# Side-chain swaps in an antibody Fv against a Candidatus Promineifilum protein

The target is a putative NADH dehydrogenase-like protein from Candidatus Promineifilum, or possibly one domain of it.

Target sequence: MNGPNYLERAETILAQWLGELTRPQANRINVAIEAADLLPAIHALVDARWGYLAAITGLDPGEATGALWVLYHFAEGAAVVTLQVTVPREQPVVPTIRDLIPLAGIYEQELGEVLGVGISGAPVGGRLFLPDDWPDDVYPLRKEFQPA

Starting Fv (H: marks heavy-chain residues and L: light-chain residues, numbered sequentially along each chain): VH: QVQLVQSGAEVKKPGSSVKVSCKASGGTFSSSYLSWVRQAPGQGLEWMGWINFVIGYPNYAQKFQGRVIITADESSNTAYMELNSLKSEDTAVYYCAKPLSRQDDDGTITYIFVMDIWGQGTMVTVSS VL: DIVLTQTPLSLPVSLGDQASISCRSSQSLLTSSGNSFLHWYLQKPGQSPKLLIYKASNRLSGVPDRFSGSGSGTDFTLKISRVEAEDLGVYFCSQTTKKFPITFGAGTKLELK

Here is the predicted structure of the unmutated complex.
């Protein structure tokens, strides 16, 4: 692929959803996306064939924020575009993206199990990551979690 | 200290075109984006569109779609706005503007898409 | 398009007065991150707009601390604690929550009585 402008292409693809953009490193950008815009934004990346989904991660920035972060990492060569969705801590829900990107289902299951983020439109299933006898509604990646 | 320096005032007849330039002085365009905004005499501000300066892809406000052409020449550090089929209501001062950037303590750069640095403006008068 | 309604359209003051300018948005500008992408500019006669406040309450470096912005969602206020002669001009609010199109309020002229 010819061009050092992978990130600028992604910015152009995502242009209508930019309010601010963070560049933590030369090869990375972070874009805050509203949950309602997530599917259209990912659809735009997929339609433009910009990279691939490398991971979905969850982050608890602290109970005082009232929020959780869901991060969708797309990669093209060394370039990484992260879509950051902020969800309310008490009703943390993102839409499933598995109809656009089938592999996302595994990442989405992990997110639900370890951080308690609901995935709307996802199939109901058993656990993949936590033990079957793990307590319901106890999420090990949340800041308030204390191992027993 | 980046300054945006625009081309000089123009007087045009209805039906003609105008092309306004905007050049960074004292630096380069540090962000990927440059906006064009106009202001009719005694009126408010109206956003026309923007361009990703590095790859040359513009986006236009719907009102101007089909009449405006925004381009960029990275090698000369200059952006252009061309407005075609001019009418008397296109009489305005035309500005270019770039977004705010900030560097955090950890070296992270944040671009906030608000117009921070403005060119001096280019008066375009459309009259017979 | 998001419409921004400023009040008042004209604000006569004496130097040293406190001034308060309102901007109301036709749609909420609040994002899920708690940010409101509403910005304030001052335009003096014959000059380009100058950014003062971004994201509702963040003062740009070099802007005097007598300027403060507040508000969230649909209702925003710019306050000047003690008006000085260099503060006279037209104040605009602007939003960048939906970039297409970016929109501006009609302006509030801060002028001497």
């Amino acid at each position: 692929m010819n061009g050092p402008n992978y990130l600028e292409r992604a910015e152009t693809i995502l242009a209508q959803w930019l309010g601010e953009l963070t560049r933590p490193q030369a090869n990375r950008i972070n874009v805050a996306i509203e949950a309602a815009d997530l599917l259209p934004a990912i659809h735009a990346l997929v339609d433009a064939r910009w990279g691939y989904l490398a991971a979905i991660t969850g982050l608890d920035p602290g109970e005082a924020t009232g929020a959780l972060w869901v991060l969708y990492h797309f990669a093209e060569g060394a370039a990484v575009v992260t879509l950051q969705v902020t969800v309310p801590r008490e009703q943390p829900v993102v839409p499933t993206i598995r109809d656009l990107i089938p592999l996302a289902g595994i990442y989405e299951q992990e997110l639900g199990e370890v951080l308690g983020v609901g995935i709307s439109g996802a199939p109901v299933g058993g656990r993949l990551f936590l033990p079957d006898d793990w307590p319901d509604d106890v999420y090990p990646l949340r800041k308030e979690f204390q191992p027993a | 200290q980046v300054q945006l320096v625009q081309s000089g005032a123009e007087v045009k007849k209805p039906g003609s075109s105008v092309k306004v330039s905007c050049k960074a002085s004292g630096g380069t365009f540090s962000s990927s984006y440059l906006s064009w905004v106009r202001q009719a005499p005694g009126q408010g501000l109206e956003w026309m569109g923007w361009i990703n300066f590095v790859i040359g892809y513009p986006n236009y406000a719907q009102k101007f779609q089909g009449r405006v052409i925004i381009t960029a020449d990275e090698s000369s550090n200059t952006a252009y706005m061309e407005l075609n089929s001019l009418k008397s209501e296109d009489t305005a001062v035309y500005y270019c503007a770039k977004p705010l950037s900030r560097q955090d303590d950890d070296g992270t750069i944040t671009y906030i898409f608000v117009m921070d640095i403005w060119g001096q403006g280019t008066m375009v008068t459309v009259s017979s | 398009d998001i419409v921004l309604t400023q009040t008042p359209l004209s604000l006569p003051v004496s130097l040293g007065d406190q001034a308060s300018i309102s901007c109301r948005s036709s749609q909420s500008l609040l994002t899920s991150s708690g940010n409101s992408f509403l910005h304030w500019y001052l335009q003096k006669p014959g000059q380009s707009p100058k950014l003062l406040i971004y994201k509702a309450s963040n003062r740009l470096s070099g802007v005097p601390d007598r300027f403060s912005g507040s508000g969230s969602g649909t209702d925003f206020t710019l306050k000047i604690s003690r008006v000085e002669a260099e503060d006279l001009g037209v104040y605009f609010c602007s939003q960048t929550t939906k970039k297409f199109p970016i929109t501006f309020g009609a302006g509030t002229k801060l002028e001497l009585k």

Every structure and every effect on binding described here is predicted by computer, not measured.

## Candidate 1: L:S32K

L:S32K, in CDR-L1, is computed to be strongly unfavorable. The serine hydrogen-bonds to target E34 and to the backbone of target T86. With lysine, the complex cannot be modelled reliably, so its new contacts are unknown. A long side chain may not fit this spot, even with an acidic neighbor. The starting design remains the baseline.

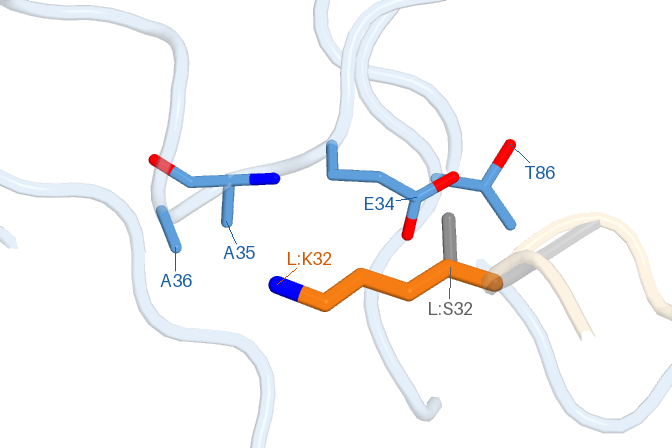
L:S32K near target E34 and T86, with the variant laid onto the earlier pose (old side chain gray, new one orange, target residues blue). Throughout, dashed lines are the polar contacts of just the one model drawn; the text counts only contacts that most of the models share.

## Candidate 2: H:N52D

Swapping in aspartate with H:N52D is expected to hurt. This CDR-H2 position gives up its hydrogen bond to target T12 and forms a salt bridge with target R23, but also sits close to the negative charge of target E11. Nearby, H:W50 loses target A15 and H:I55 loses target R9. Repulsion and rearrangement plausibly outweigh the salt bridge, and asparagine stays.

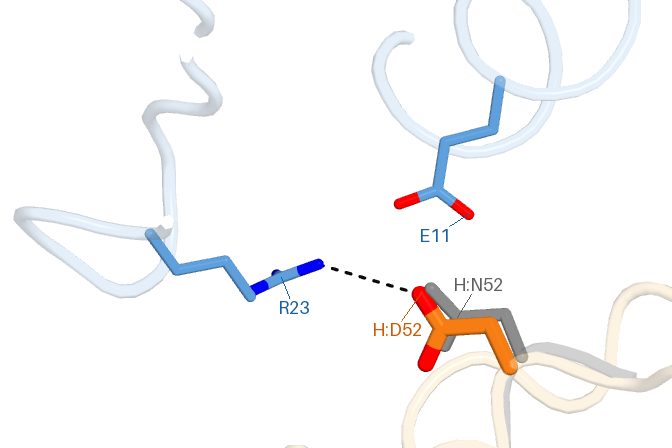
H:N52D beside target E11 and R23, with the old binder laid onto the new pose.

## Candidate 3: H:F113N

H:F113N, in CDR-H3, leaves predicted binding about the same. The phenylalanine lies along target L18 through L21. Asparagine covers less of this stretch, but keeps the backbone hydrogen bond with target G19 and adds a bond to the target's L18 backbone. The polar gain may offset the lost packing. The swap is not kept.

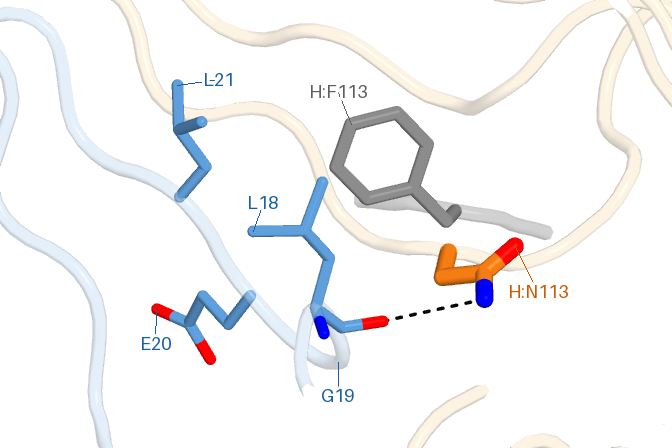
H:F113N with target L18, G19, E20 and L21.

## Candidate 4: H:W50Y

The CDR-H2 swap H:W50Y is computed to be unfavorable. Tryptophan rests against target A15, whereas tyrosine only grazes target E11 and L18. Neighboring contacts shift, with some gained and others lost, including the bond from H:Y33 to the target's E11 backbone. The larger ring probably fills this space better, and it stays.

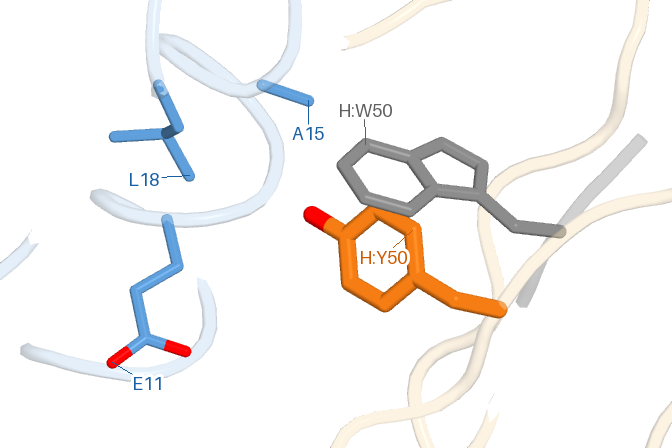
H:W50Y with target E11, A15 and L18.

## Candidate 5: L:K99L

In CDR-L3, L:K99L is expected to help. The lysine has no lasting contact with the target, while leucine settles against target L18. Pairing these greasy side chains likely buries nonpolar surface, enough to make up for H:Y33 losing its bond to the target's E11 backbone. This candidate becomes the baseline.

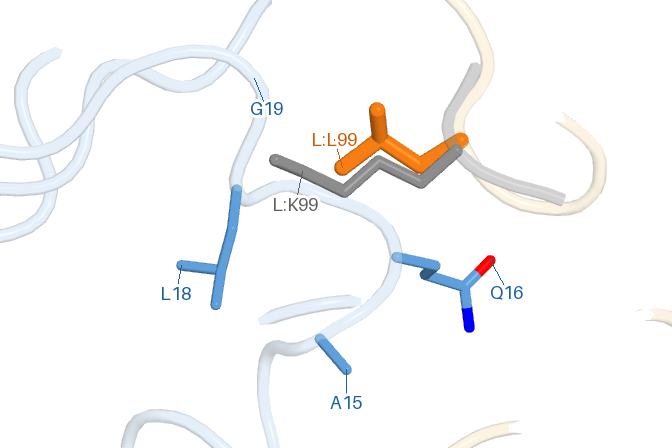
L:K99L with target A15, Q16, L18 and G19.

## Candidate 6: H:T108N

The prediction for H:T108N, in CDR-H3, is unfavorable. Threonine sits against target P24, but asparagine only brushes target T22, R23 and P24. Although H:T110 gains a hydrogen bond to target T22, the polar amide seems a poorer partner for the proline ring. The baseline keeps threonine.

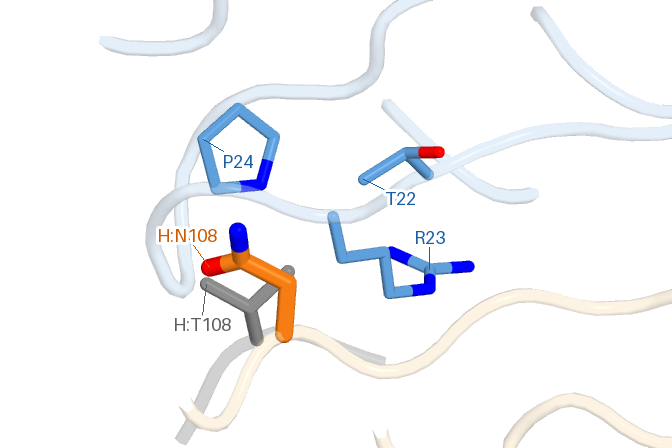
H:T108N with target T22, R23 and P24.

## Candidate 7: H:I55L

H:I55L is expected to hurt, conservative as it is. In the current baseline, this CDR-H2 isoleucine touches target N5 and E8, at the start of a helix. Leucine retains only E8. Since the two side chains are similar in size and greasiness, shape is the likely cause. The swap is dropped.

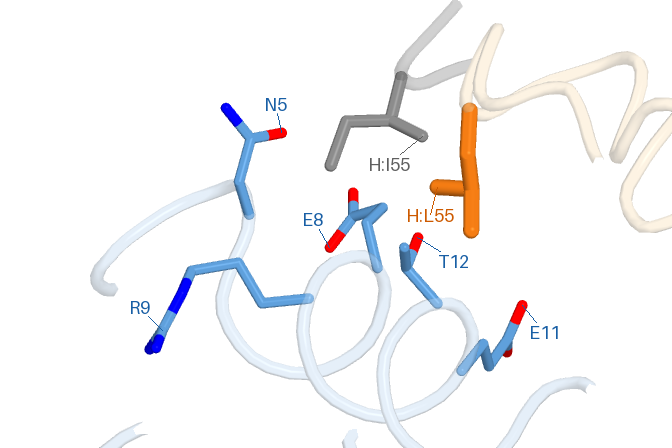
H:I55L with target N5, E8, R9, E11 and T12.

## Candidate 8: H:I55P

At the same position, H:I55P is computed to be roughly neutral. Proline keeps contact with both target N5 and E8, which may be why it is tolerated where leucine is not. H:V54 loses target E8 as H:Y57 picks it up, and H:Y33 reaches target L21 and R23. The baseline is unchanged.

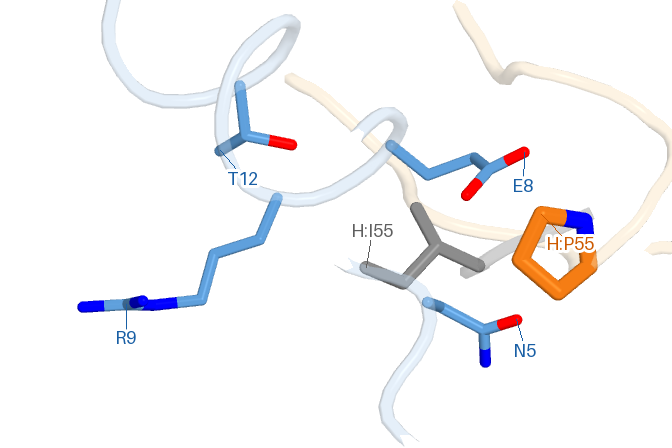
H:I55P with target N5, E8, R9 and T12.

## Candidate 9: H:T108W

A tryptophan introduced by H:T108W is computed to be unfavorable. It keeps the contact with target P24 and adds a hydrogen bond to that residue's backbone, while H:T110 again bonds to target T22. These contacts do not explain the decline. Both replacements tried here are larger than threonine, so compactness may matter, and threonine stays.

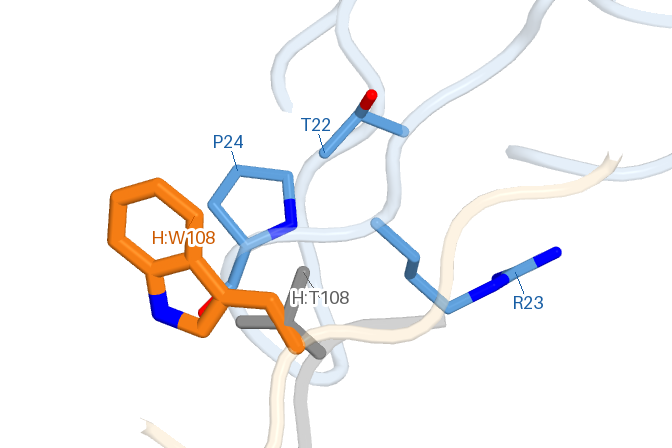
H:T108W with target T22, R23 and P24.

## Candidate 10: L:S32V

Binding is expected to be hurt by L:S32V. Valine still touches target T86, but the hydrogen bonds to target E34 and the T86 backbone disappear, and H:F113 loses its packing against target G19. Together with the lysine result, this suggests that the site needs both small size and a hydroxyl. Serine is retained.

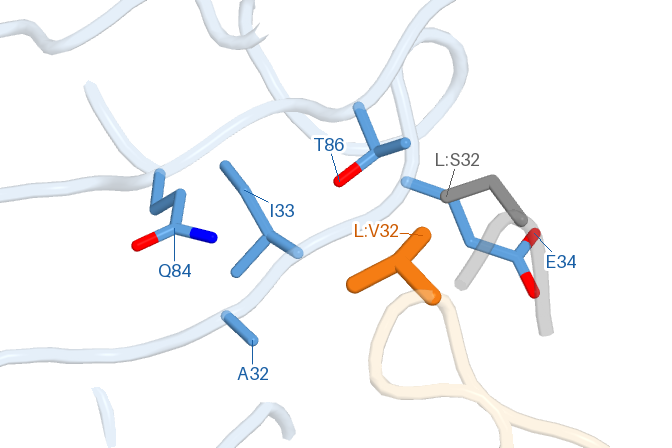
L:S32V with target A32, I33, E34, Q84 and T86.

## Candidate 11: H:V54T

H:V54T makes little difference to predicted binding. Both side chains lean on target E8 from CDR-H2. They have nearly the same branched shape, and the added hydroxyl finds no hydrogen-bond partner on the target. The baseline keeps valine.

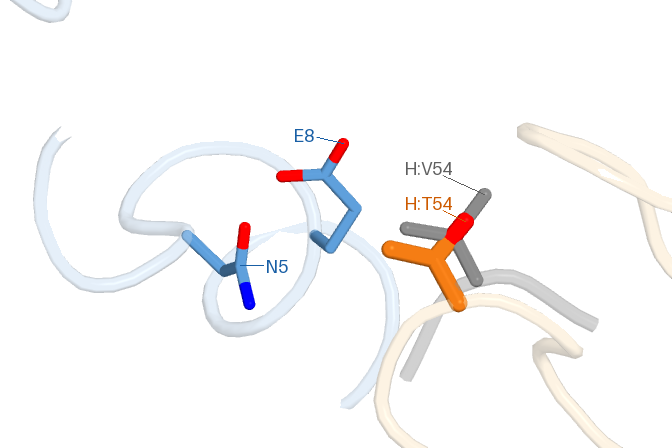
H:V54T with target N5 and E8.

## Candidate 12: H:Y111I

The CDR-H3 swap H:Y111I is computed to be favorable. Like tyrosine, isoleucine touches target L21 and pairs with it through a backbone hydrogen bond, so the contacts do not reveal the cause. One possibility is that a beta-branched residue favors the extended shape needed alongside the target's strand. The swap joins L:K99L in the baseline.

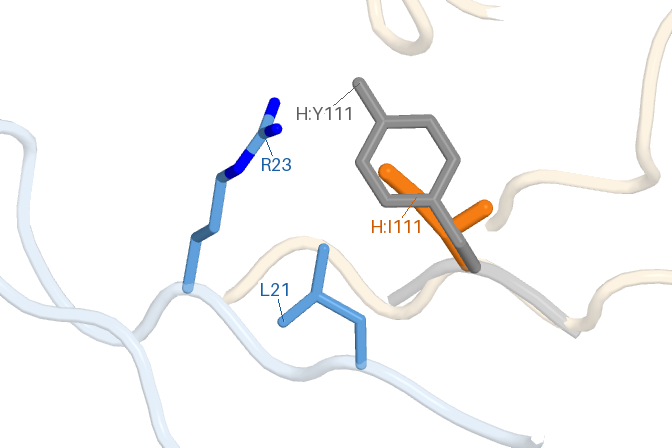
H:Y111I with target L21 and R23.

## Candidate 13: L:T97L

No appreciable change is predicted for L:T97L. Neither threonine nor leucine makes a consistent target contact from this CDR-L3 position, so the extra nonpolar surface presumably has nothing on the target to cover. The swap is not carried forward.

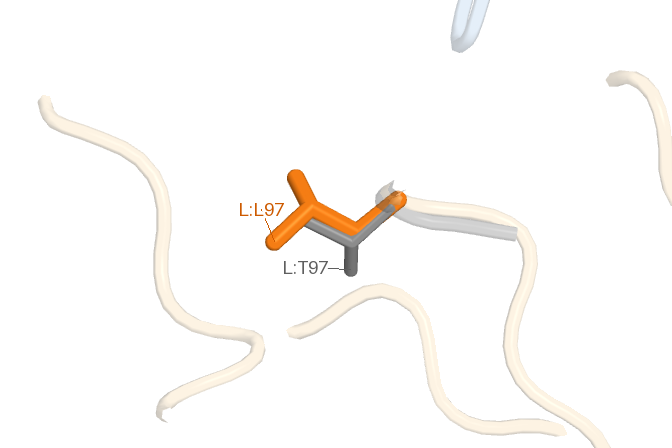
L:T97L, with no target residue close enough to be drawn.

## Candidate 14: L:F100V

L:F100V, also in CDR-L3, is expected to hurt badly. The phenylalanine spans target A15 and Q16, while valine reaches only Q16. A new contact between L:T31 and target E34 does not compensate. As with H:W50Y, a smaller side chain loses A15, suggesting that covering this loop matters. Phenylalanine stays.

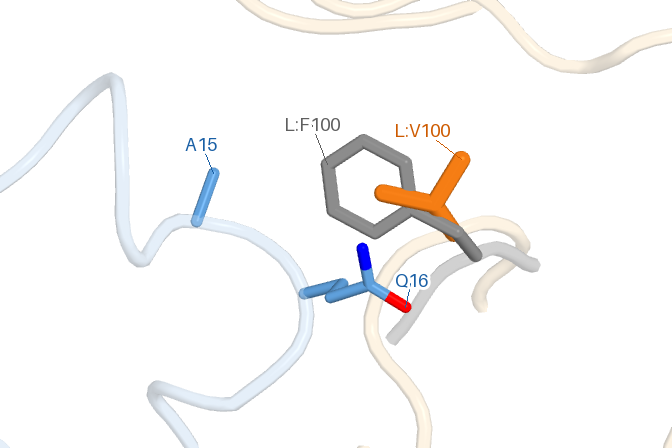
L:F100V with target A15 and Q16.

## Candidate 15: H:F113Y

Adding a hydroxyl through H:F113Y is computed to be favorable. In the current baseline, phenylalanine touches target L18 and G19 and forms a backbone hydrogen bond with G19. Tyrosine gives up G19, lies against target L18 and L21, and hydrogen-bonds to target E11.

Elsewhere, H:Y33 loses a hydrogen bond to target E11, H:I111 loses its packing against target L21, and H:N52 gains a bond to the target's E8 backbone. Tyrosine may succeed by combining a ring with a polar tip, whereas phenylalanine and asparagine each offer only one of these features. The swap is kept.

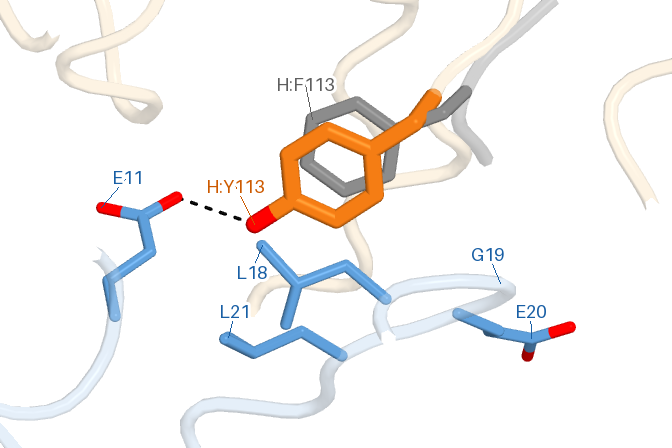
H:F113Y with target E11, L18, G19, E20 and L21.

## The final design

The best design carries L:K99L, H:Y111I and H:F113Y. Its predicted binding is far better than that of the starting Fv, and its interface is modelled with confidence.

Final sequence: VH: QVQLVQSGAEVKKPGSSVKVSCKASGGTFSSSYLSWVRQAPGQGLEWMGWINFVIGYPNYAQKFQGRVIITADESSNTAYMELNSLKSEDTAVYYCAKPLSRQDDDGTITIIYVMDIWGQGTMVTVSS VL: DIVLTQTPLSLPVSLGDQASISCRSSQSLLTSSGNSFLHWYLQKPGQSPKLLIYKASNRLSGVPDRFSGSGSGTDFTLKISRVEAEDLGVYFCSQTTKLFPITFGAGTKLELK

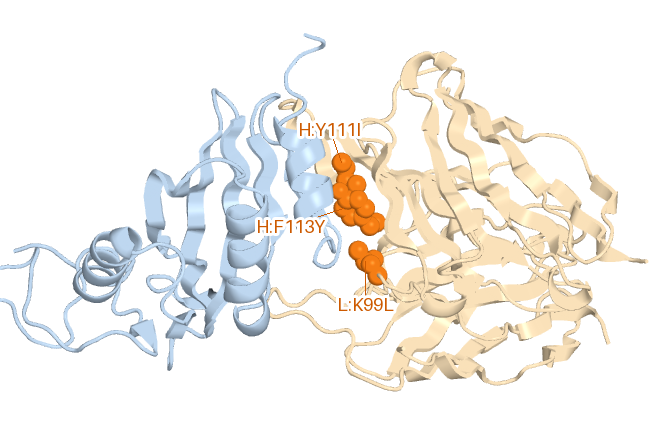
The whole final complex, with the target pale blue, the binder pale orange and the side chains that differ from the start as orange spheres.

## What this target wants from a binder

The predictions favor nonpolar cover over the target's loop from A15 to G19: large aromatic rings at L:F100 and H:W50, leucine at L:L99, and tyrosine at H:Y113, whose hydroxyl also reaches target E11. The case for H:W50 rests on its early swap, as it makes no clear contact in the final model.

Along the target's strand, H:I109 and H:I111 pair with the backbone of R23 and L21. Isoleucine is favored over tyrosine at H:I111, and compact threonine suits H:T108 beside target P24. L:K55 forms a salt bridge with target E20, though no swap tests it.

Against the target's helix, the predictions favor neutral H:N52 for hydrogen bonding, and isoleucine or proline over leucine at H:I55. Near target E34, they favor the small hydroxyl side chain of L:S32.

The changes to avoid, by these predictions, are shrinking the aromatic rings near target A15, placing an acid beside target E11, and enlarging L:S32 or H:T108. An added hydrogen bond or salt bridge does not by itself ensure better predicted binding.